The target is an AfsR/SARP family transcriptional regulator from Streptomyces: MRFGVLGPLAVWTADGEPVPIPGAKVRALLAHLLVEPGRAVSVGRLVDELWGAALPDDPGNTLQGKVSQLRRALERAEPGGRELVVSGAGASGYLLRTGPGAVDAGRF

The starting design is an 80-residue minibinder: MKEEIREEAFKVALRVAFSNGLFSKDDKKAEKLFRKLFDKHFDKYYEEIKKVPKLTPEEFEDNEGFFELLLDVFDEFKAQ

Co-folded model of the target and the binder:
């Protein structure tokens, strides 16, 4: 799966087919994980970036729901897509596992 | 009530489809197909979608049932 971050967020299957990601929060979650691919982004940071001062009642649980939605969208696009979003131990957060050259910002 | 929710949800679904580049707003054939597929899948998710308190675009996009509805509709639309 390939990701473009040099313009609007874009996602493609290995075969070059576009992957629509419904939901503004789910798209924002993916964009934040793409800032440093392969590096975990903490639950606290993701919550802050996605909701700011307007926190939901249970931010950790709400974030888990958005992660689940992201995983489902990626899996429906391409088998194994859900495995790209990796949980850290405990509350250490989430990371996006990408191969070499999967993100256009890293292709220079 | 259900019909109002359906129509407001469809307006949001259409905007999401346009913003994701699924089809252009000038493509009336594609819009008719999208509406048909939306209506086909809507009833399955209605009990979850009706929980949207104010029927705003933001609240629909945060709704779990609406998210699943769009995944089903997008998948079937792309398979045509």
């Amino acid at each position: 799966m390939r990701f473009g971050v040099l313009g609007p967020l874009a996602v493609w299957t290995a075969d070059g087919e576009p992957v629509p990601i419904p939901g503004a929060k789910v798209r924002a979650l993916l964009a934040h994980l793409l800032v440093e691919p392969g590096r975990a982004v903490s639950v606290g940071r993701l919550v802050d970036e996605l909701w700011g001062a307007a926190l939901p009642d249970d931010p950790g649980n709400t974030l888990q729901g958005k992660v689940s939605q992201l995983r489902r969208a990626l899996e429906r696009a391409e088998p194994g897509g859900r495995e790209l979003v990796v949980s850290g131990a405990g509350a250490s957060g989430y990371l996006l596992r990408t191969g070499p050259g999967a993100v256009d910002a890293g292709r220079f | 009530m259900k019909e109002e929710i359906r129509e407001e949800a469809f307006k949001v679904a259409l905007r999401v489809a346009f913003s994701n580049g699924l089809f252009s707003k000038d493509d009336k054939k594609a819009e008719k197909l999208f509406r048909k597929l939306f209506d086909k899948h809507f009833d399955k998710y209605y009990e979850e979608i009706k929980k949207v308190p104010k029927l705003t675009p933001e609240e629909f996009e945060d709704n779990e049932g609406f998210f699943e509805l769009l995944l089903d509709v997008f998948d079937e639309f792309k398979a045509q």

The site combines a proline-rich target loop, P18 to G23, with a helix carrying K66, Q69, R72, A73, R76 and A77, so nonpolar patches lie beside positive charges. The binder meets it mostly through helix 4, where every substitution sits unless noted. All structures here are computed, and each change in binding is a model's assessment of the interface, not a measurement. Each round is compared with the reference, the best design so far.

Round 1: Binder F67 rests against target P22 and Q69, and binder D72 pairs with target R76. How is binding affected by F67G+D72R?

Prediction: Negatively. The binder cannot be placed with confidence. Glycine removes the ring and may loosen the helix, while arginine likely repels target R76.

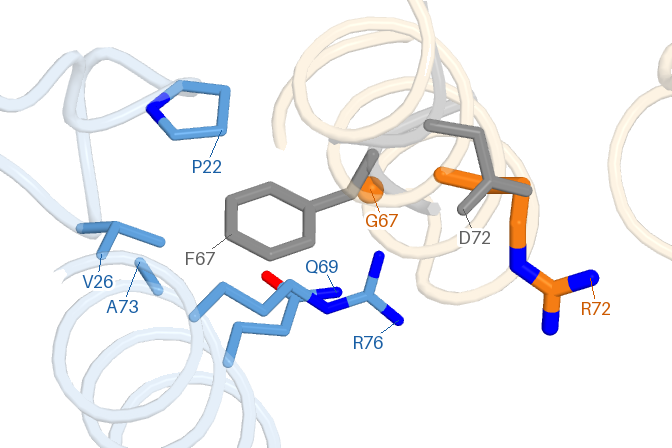
F67G+D72R near target P22, Q69 and R76, with old side chains gray, new ones orange and target residues blue. In every panel, a dashed line is a polar contact in that particular model; only those that persist from model to model count as bonds in the text.

Round 2: Binder D62, in helix 3, forms a salt bridge with target K66, and binder L71 nestles among target P22, R72, A73 and R76. Is binding gained or reduced with D62H+L71D?

Prediction: Sharply reduced. No reliable complex emerges, plausibly because a charge pair is lost and a carboxylate enters a sheltered spot.

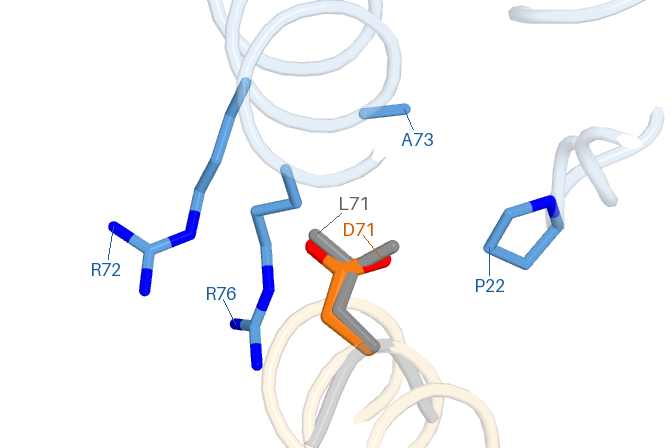
L71D, overlaid on the reference pose, among target P22, R72, A73 and R76.

Round 3: Binder E68 lies against target R72 and pairs with its charge. True or false: would E68M boost affinity?

Prediction: False; affinity stays about level. Methionine only grazes target R72 and R76, which suggests the salt bridge is dispensable here.

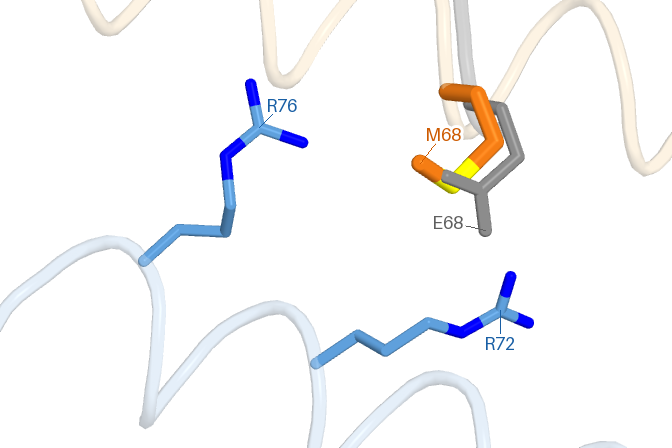
E68M beside target R72 and R76.

Round 4: Binder L71 spans target P22 and the neighboring helix, and binder D75 pairs with target R76. What's the effect of L71A+D75N on binding?

Prediction: Negative. The placement becomes uncertain. Alanine probably leaves a gap, and neutral asparagine cannot form the salt bridge.

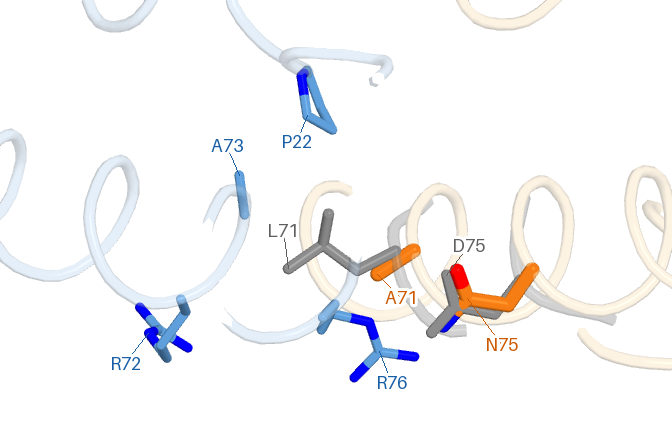
L71A+D75N facing target P22, R72, A73 and R76.

Round 5: Binder F67 and L71 both press on target P22. How is binding affected by F67Y+L71A?

Prediction: Negatively. The new contacts are unclear. L71A recurs from the previous loss, casting suspicion on the shortened side chain without isolating it.

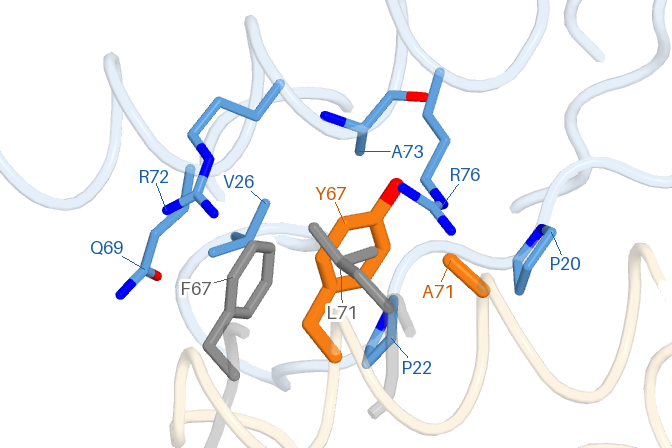
F67Y+L71A around target P22, Q69 and A73.

Round 6: Besides target P22, binder F67 touches target Q69, and binder L71 touches target R72, A73 and R76. Is binding gained or reduced with F67L+L71D?

Prediction: Greatly reduced, with no dependable pose. Both pairs containing L71D fare worse than those containing L71A, hinting that burying a charge costs more than leaving a gap.

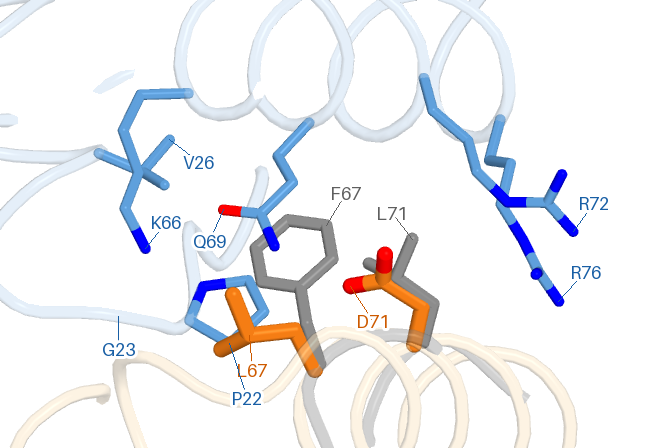
F67L+L71D, overlaid on the reference pose, near target P22, Q69 and R72.

Round 7: Binder E61, in helix 3, hydrogen-bonds to the backbone of target A24, and binder D75 pairs with target R76. True or false: would E61D+D75F raise affinity?

Prediction: True, affinity goes up, and both substitutions enter the reference. Binder D61 lies against target G23 and A24 and bonds to the A24 and K25 backbone, while binder F75 covers target P20, R76 and A77. These gains apparently outweigh contacts lost by binder N20, E64 and K78, though either substitution could be responsible.

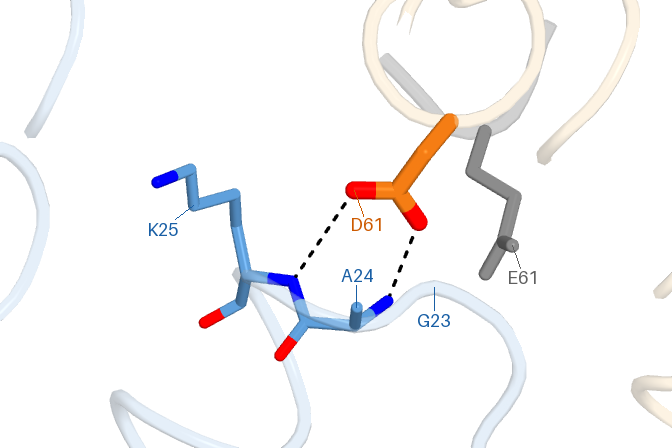
E61D beside target G23, A24 and K25.

Round 8: Binder F67 now touches target P22, V26 and Q69, and binder L70 also leans on that proline. What does F67I+L70V do to binding?

Prediction: Negative, and strongly so. The model finds no convincing arrangement. Both replacements are smaller and branch near the backbone, which may shorten their reach and weaken the helix.

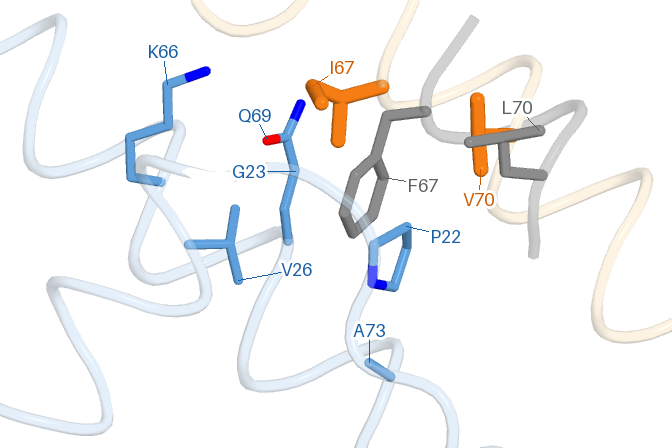
F67I+L70V near target P22, V26 and Q69.

Round 9: Binder F67 covers target P22, V26 and Q69, and binder F75 covers target P20, R76 and A77. How is binding affected by F67G+F75K?

Prediction: Very negatively. The complex is too uncertain to read. Losing both rings probably strips away nonpolar contact, and lysine may repel target R76.

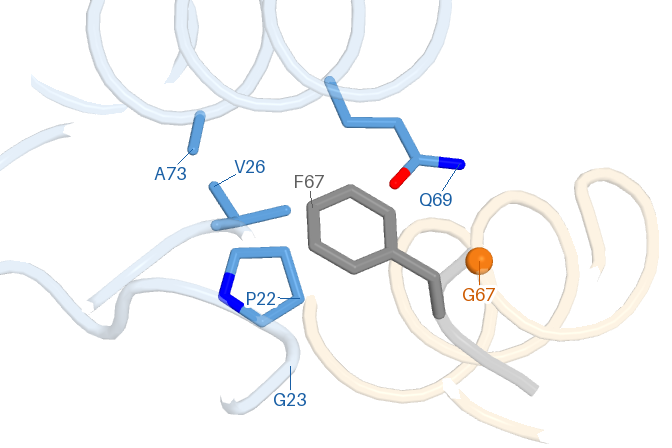
F67G opposite target P22, V26 and Q69.

Round 10: Binder E64 just brushes target Q69, while binder F74 lies across target P20 and P22. Is binding gained or reduced with E64W+F74D?

Prediction: Heavily reduced, leaving no trustworthy placement. Aspartate is likely a poor partner for proline rings, though the bulky tryptophan may contribute.

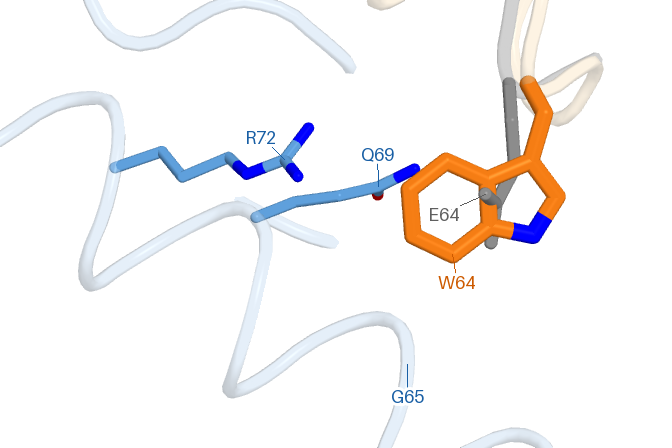
E64W near target G65, Q69 and R72.

Round 11: Binder F67 fits against target P22, V26 and Q69. True or false: would F67M boost affinity?

Prediction: False; affinity goes down. Methionine touches target G23 and Q69 but leaves P22 and V26. Despite new contacts from binder L71 and F75, a flexible chain seems to fill this space less well than a ring.

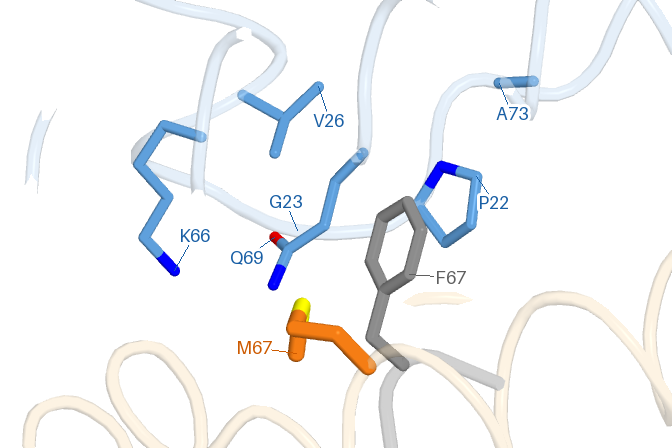
F67M among target P22, G23, V26 and Q69.

Round 12: With binder F67 still against target P22, V26 and Q69, what's the effect of F67Y on binding?

Prediction: Positive, and Y67 joins the reference. It keeps the ring's contacts and hydrogen-bonds to the backbone of target Q69, while binder E64 regains its bond to that residue. The hydroxyl likely adds a polar anchor without sacrificing fit, which points further to L71A as the problem in round 5.

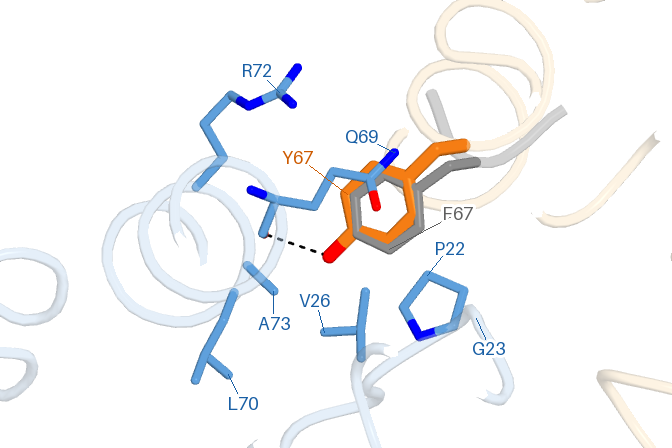
F67Y among target P22, V26 and Q69.

Round 13: In helix 3, binder D61 contacts target G23, A24 and K25, and bonds through its own backbone to target K66. Binder E68 pairs with target R72. How is binding affected by D61E+E68M?

Prediction: Very positively, and both are carried forward. Binder E61 releases target G23 to K25, its backbone now bonding to target K66 and Q69. Binder M68 and L71 press on target R72, binder N20 gains a bond to the target G23 backbone, and binder Y67 moves its bond to the target P22 backbone. Binder E64 loses its bond to target Q69. Since E68M alone is neutral in round 3 and D61E is a reversion, the gain may depend on Y67 and F75 being present.

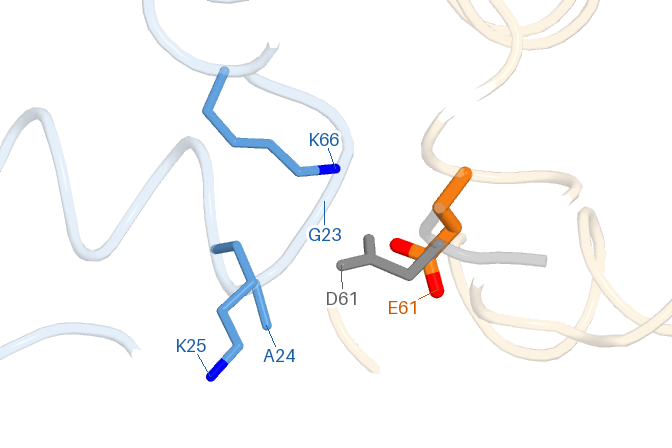
D61E near target G23, A24, K25 and K66.

Round 14: Binder F74 spans target P20 and P22. Is binding gained or reduced with F74L?

Prediction: Reduced. Leucine still touches both prolines, while hydrogen bonds shift at binder N20 and E61. A flat aromatic face probably suits proline rings better.

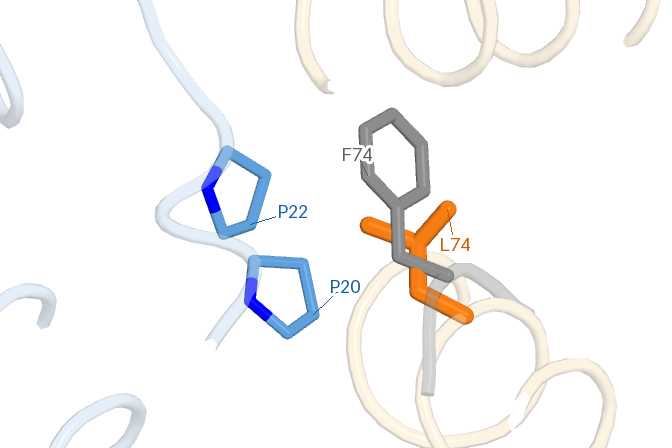
F74L against target P20 and P22.

Round 15: Binder L71 sits among target P22, R72 and A73, and binder K78 lies along target P18 and P20. True or false: would L71F+K78L raise affinity?

Prediction: False; affinity drops. Binder L78 keeps the same partners, but F71 trades target P22 and R72 for V19, P20, R76 and A77. Binder F75 loses those last two, suggesting the new ring crowds it out. Binder K44 also approaches the like charge of target R76.

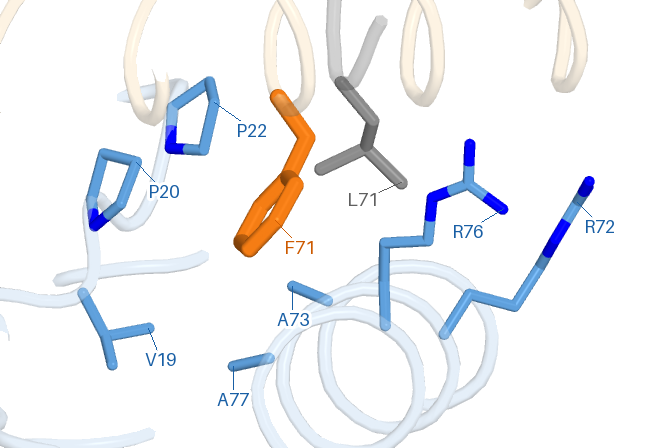
L71F among target V19, P20, A73, R76 and A77.

Round 16: Binder N20, in helix 1, hydrogen-bonds to target R27 and the I21 and G23 backbone, and binder F74 covers target P20 and P22. What's the effect of N20A+F74W on binding?

Prediction: Negative, by a wide margin. Alanine hardly reaches target R27, tryptophan keeps both prolines, and binder K78 leaves target P18. The missing hydrogen bonds are a likely cause, but the larger ring cannot be excluded.

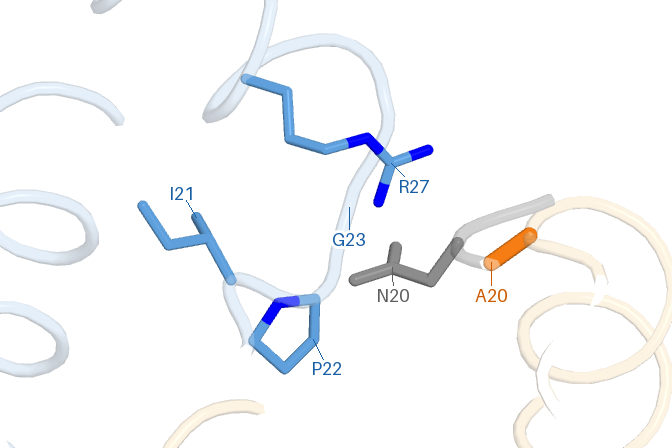
N20A beside target I21, G23 and R27.

Round 17: Binder F75 bridges target P20, R76 and A77. How is binding affected by F75M?

Prediction: Very negatively. Methionine retains only target P20, so the ring's value probably lies in touching loop and helix together.

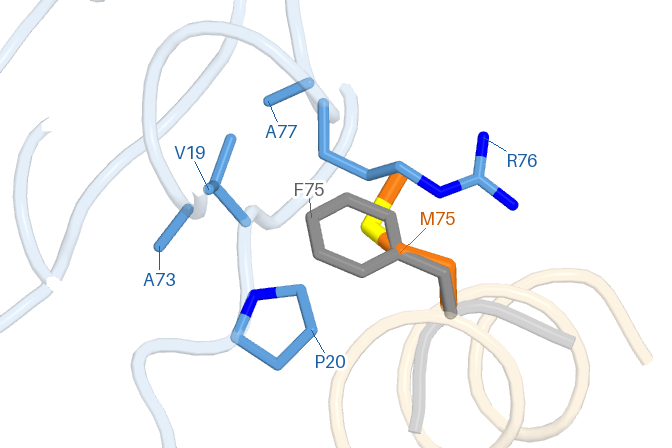
F75M near target P20, R76 and A77.

Round 18: Binder D62, in helix 3, and E64 form salt bridges with target K66 and R72, respectively. Is binding gained or reduced with D62P+E64N?

Prediction: Steeply reduced, and the binder's position is unresolved. Both negative charges disappear, and proline may also distort helix 3.

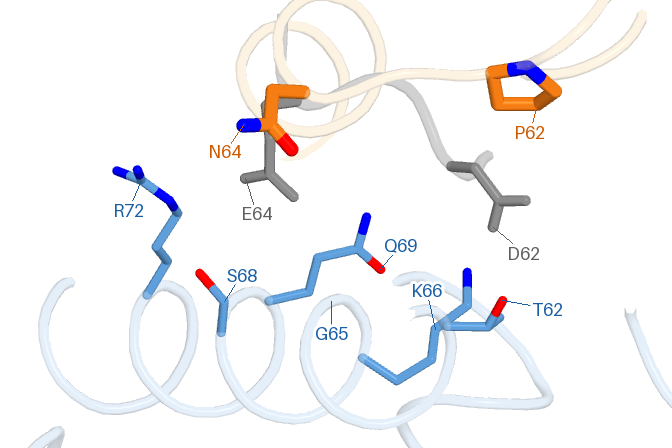
D62P+E64N, overlaid on the reference pose, near target K66, Q69 and R72.

Round 19: The backbone of binder E61, in helix 3, bonds to target K66 and Q69, and binder D72 pairs with target R76. True or false: would E61D+D72E boost affinity?

Prediction: False; affinity falls. Binder D61 returns to the target A24 and K25 backbone, binder E72 only skims target R76, and binder D62 and E64 lose their salt bridges. Side-chain length seems to matter even when charge is preserved.

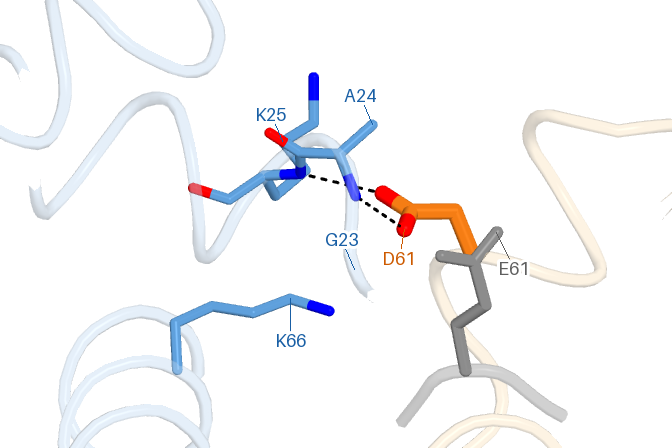
E61D near target A24, K25 and K66.

The best design comes from round 13, carries F67Y+E68M+D75F, and is predicted to bind far better than the start: MKEEIREEAFKVALRVAFSNGLFSKDDKKAEKLFRKLFDKHFDKYYEEIKKVPKLTPEEFEDNEGFYMLLLDVFFEFKAQ

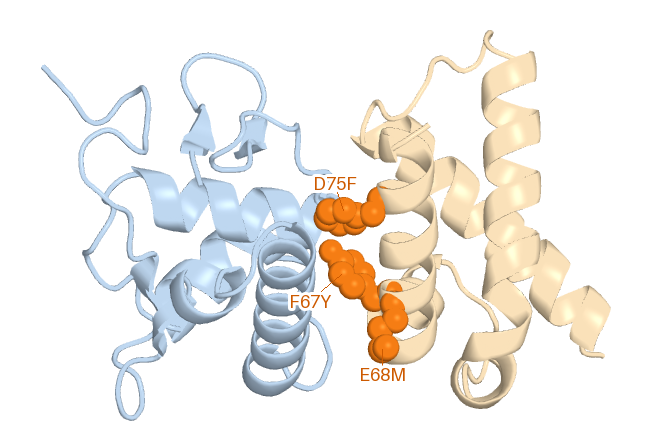
The final complex, with the target pale blue, the binder pale orange and the F67Y+E68M+D75F side chains as orange spheres.

What does this target want from a binder? The predictions favor a nonpolar helix face over target P20 and P22 and the adjoining helix. On the binder, that means tyrosine at 67 for its ring and hydrogen bond, leucine at 71, and phenylalanine at 74 and 75, supported by V16 and L70. Methionine at 68 is favored in this setting, together with E61. Around that core, binder N20 bonds to the target loop's backbone, and binder D62, E64 and D72 meet target K66, R72 and R76.

The predictions disfavor replacing the binder's rings at 67, 74 or 75 with nonaromatic side chains. Less directly, paired substitutions argue against putting charge in the core, shrinking or enlarging L71, and removing the polar contacts around the rim.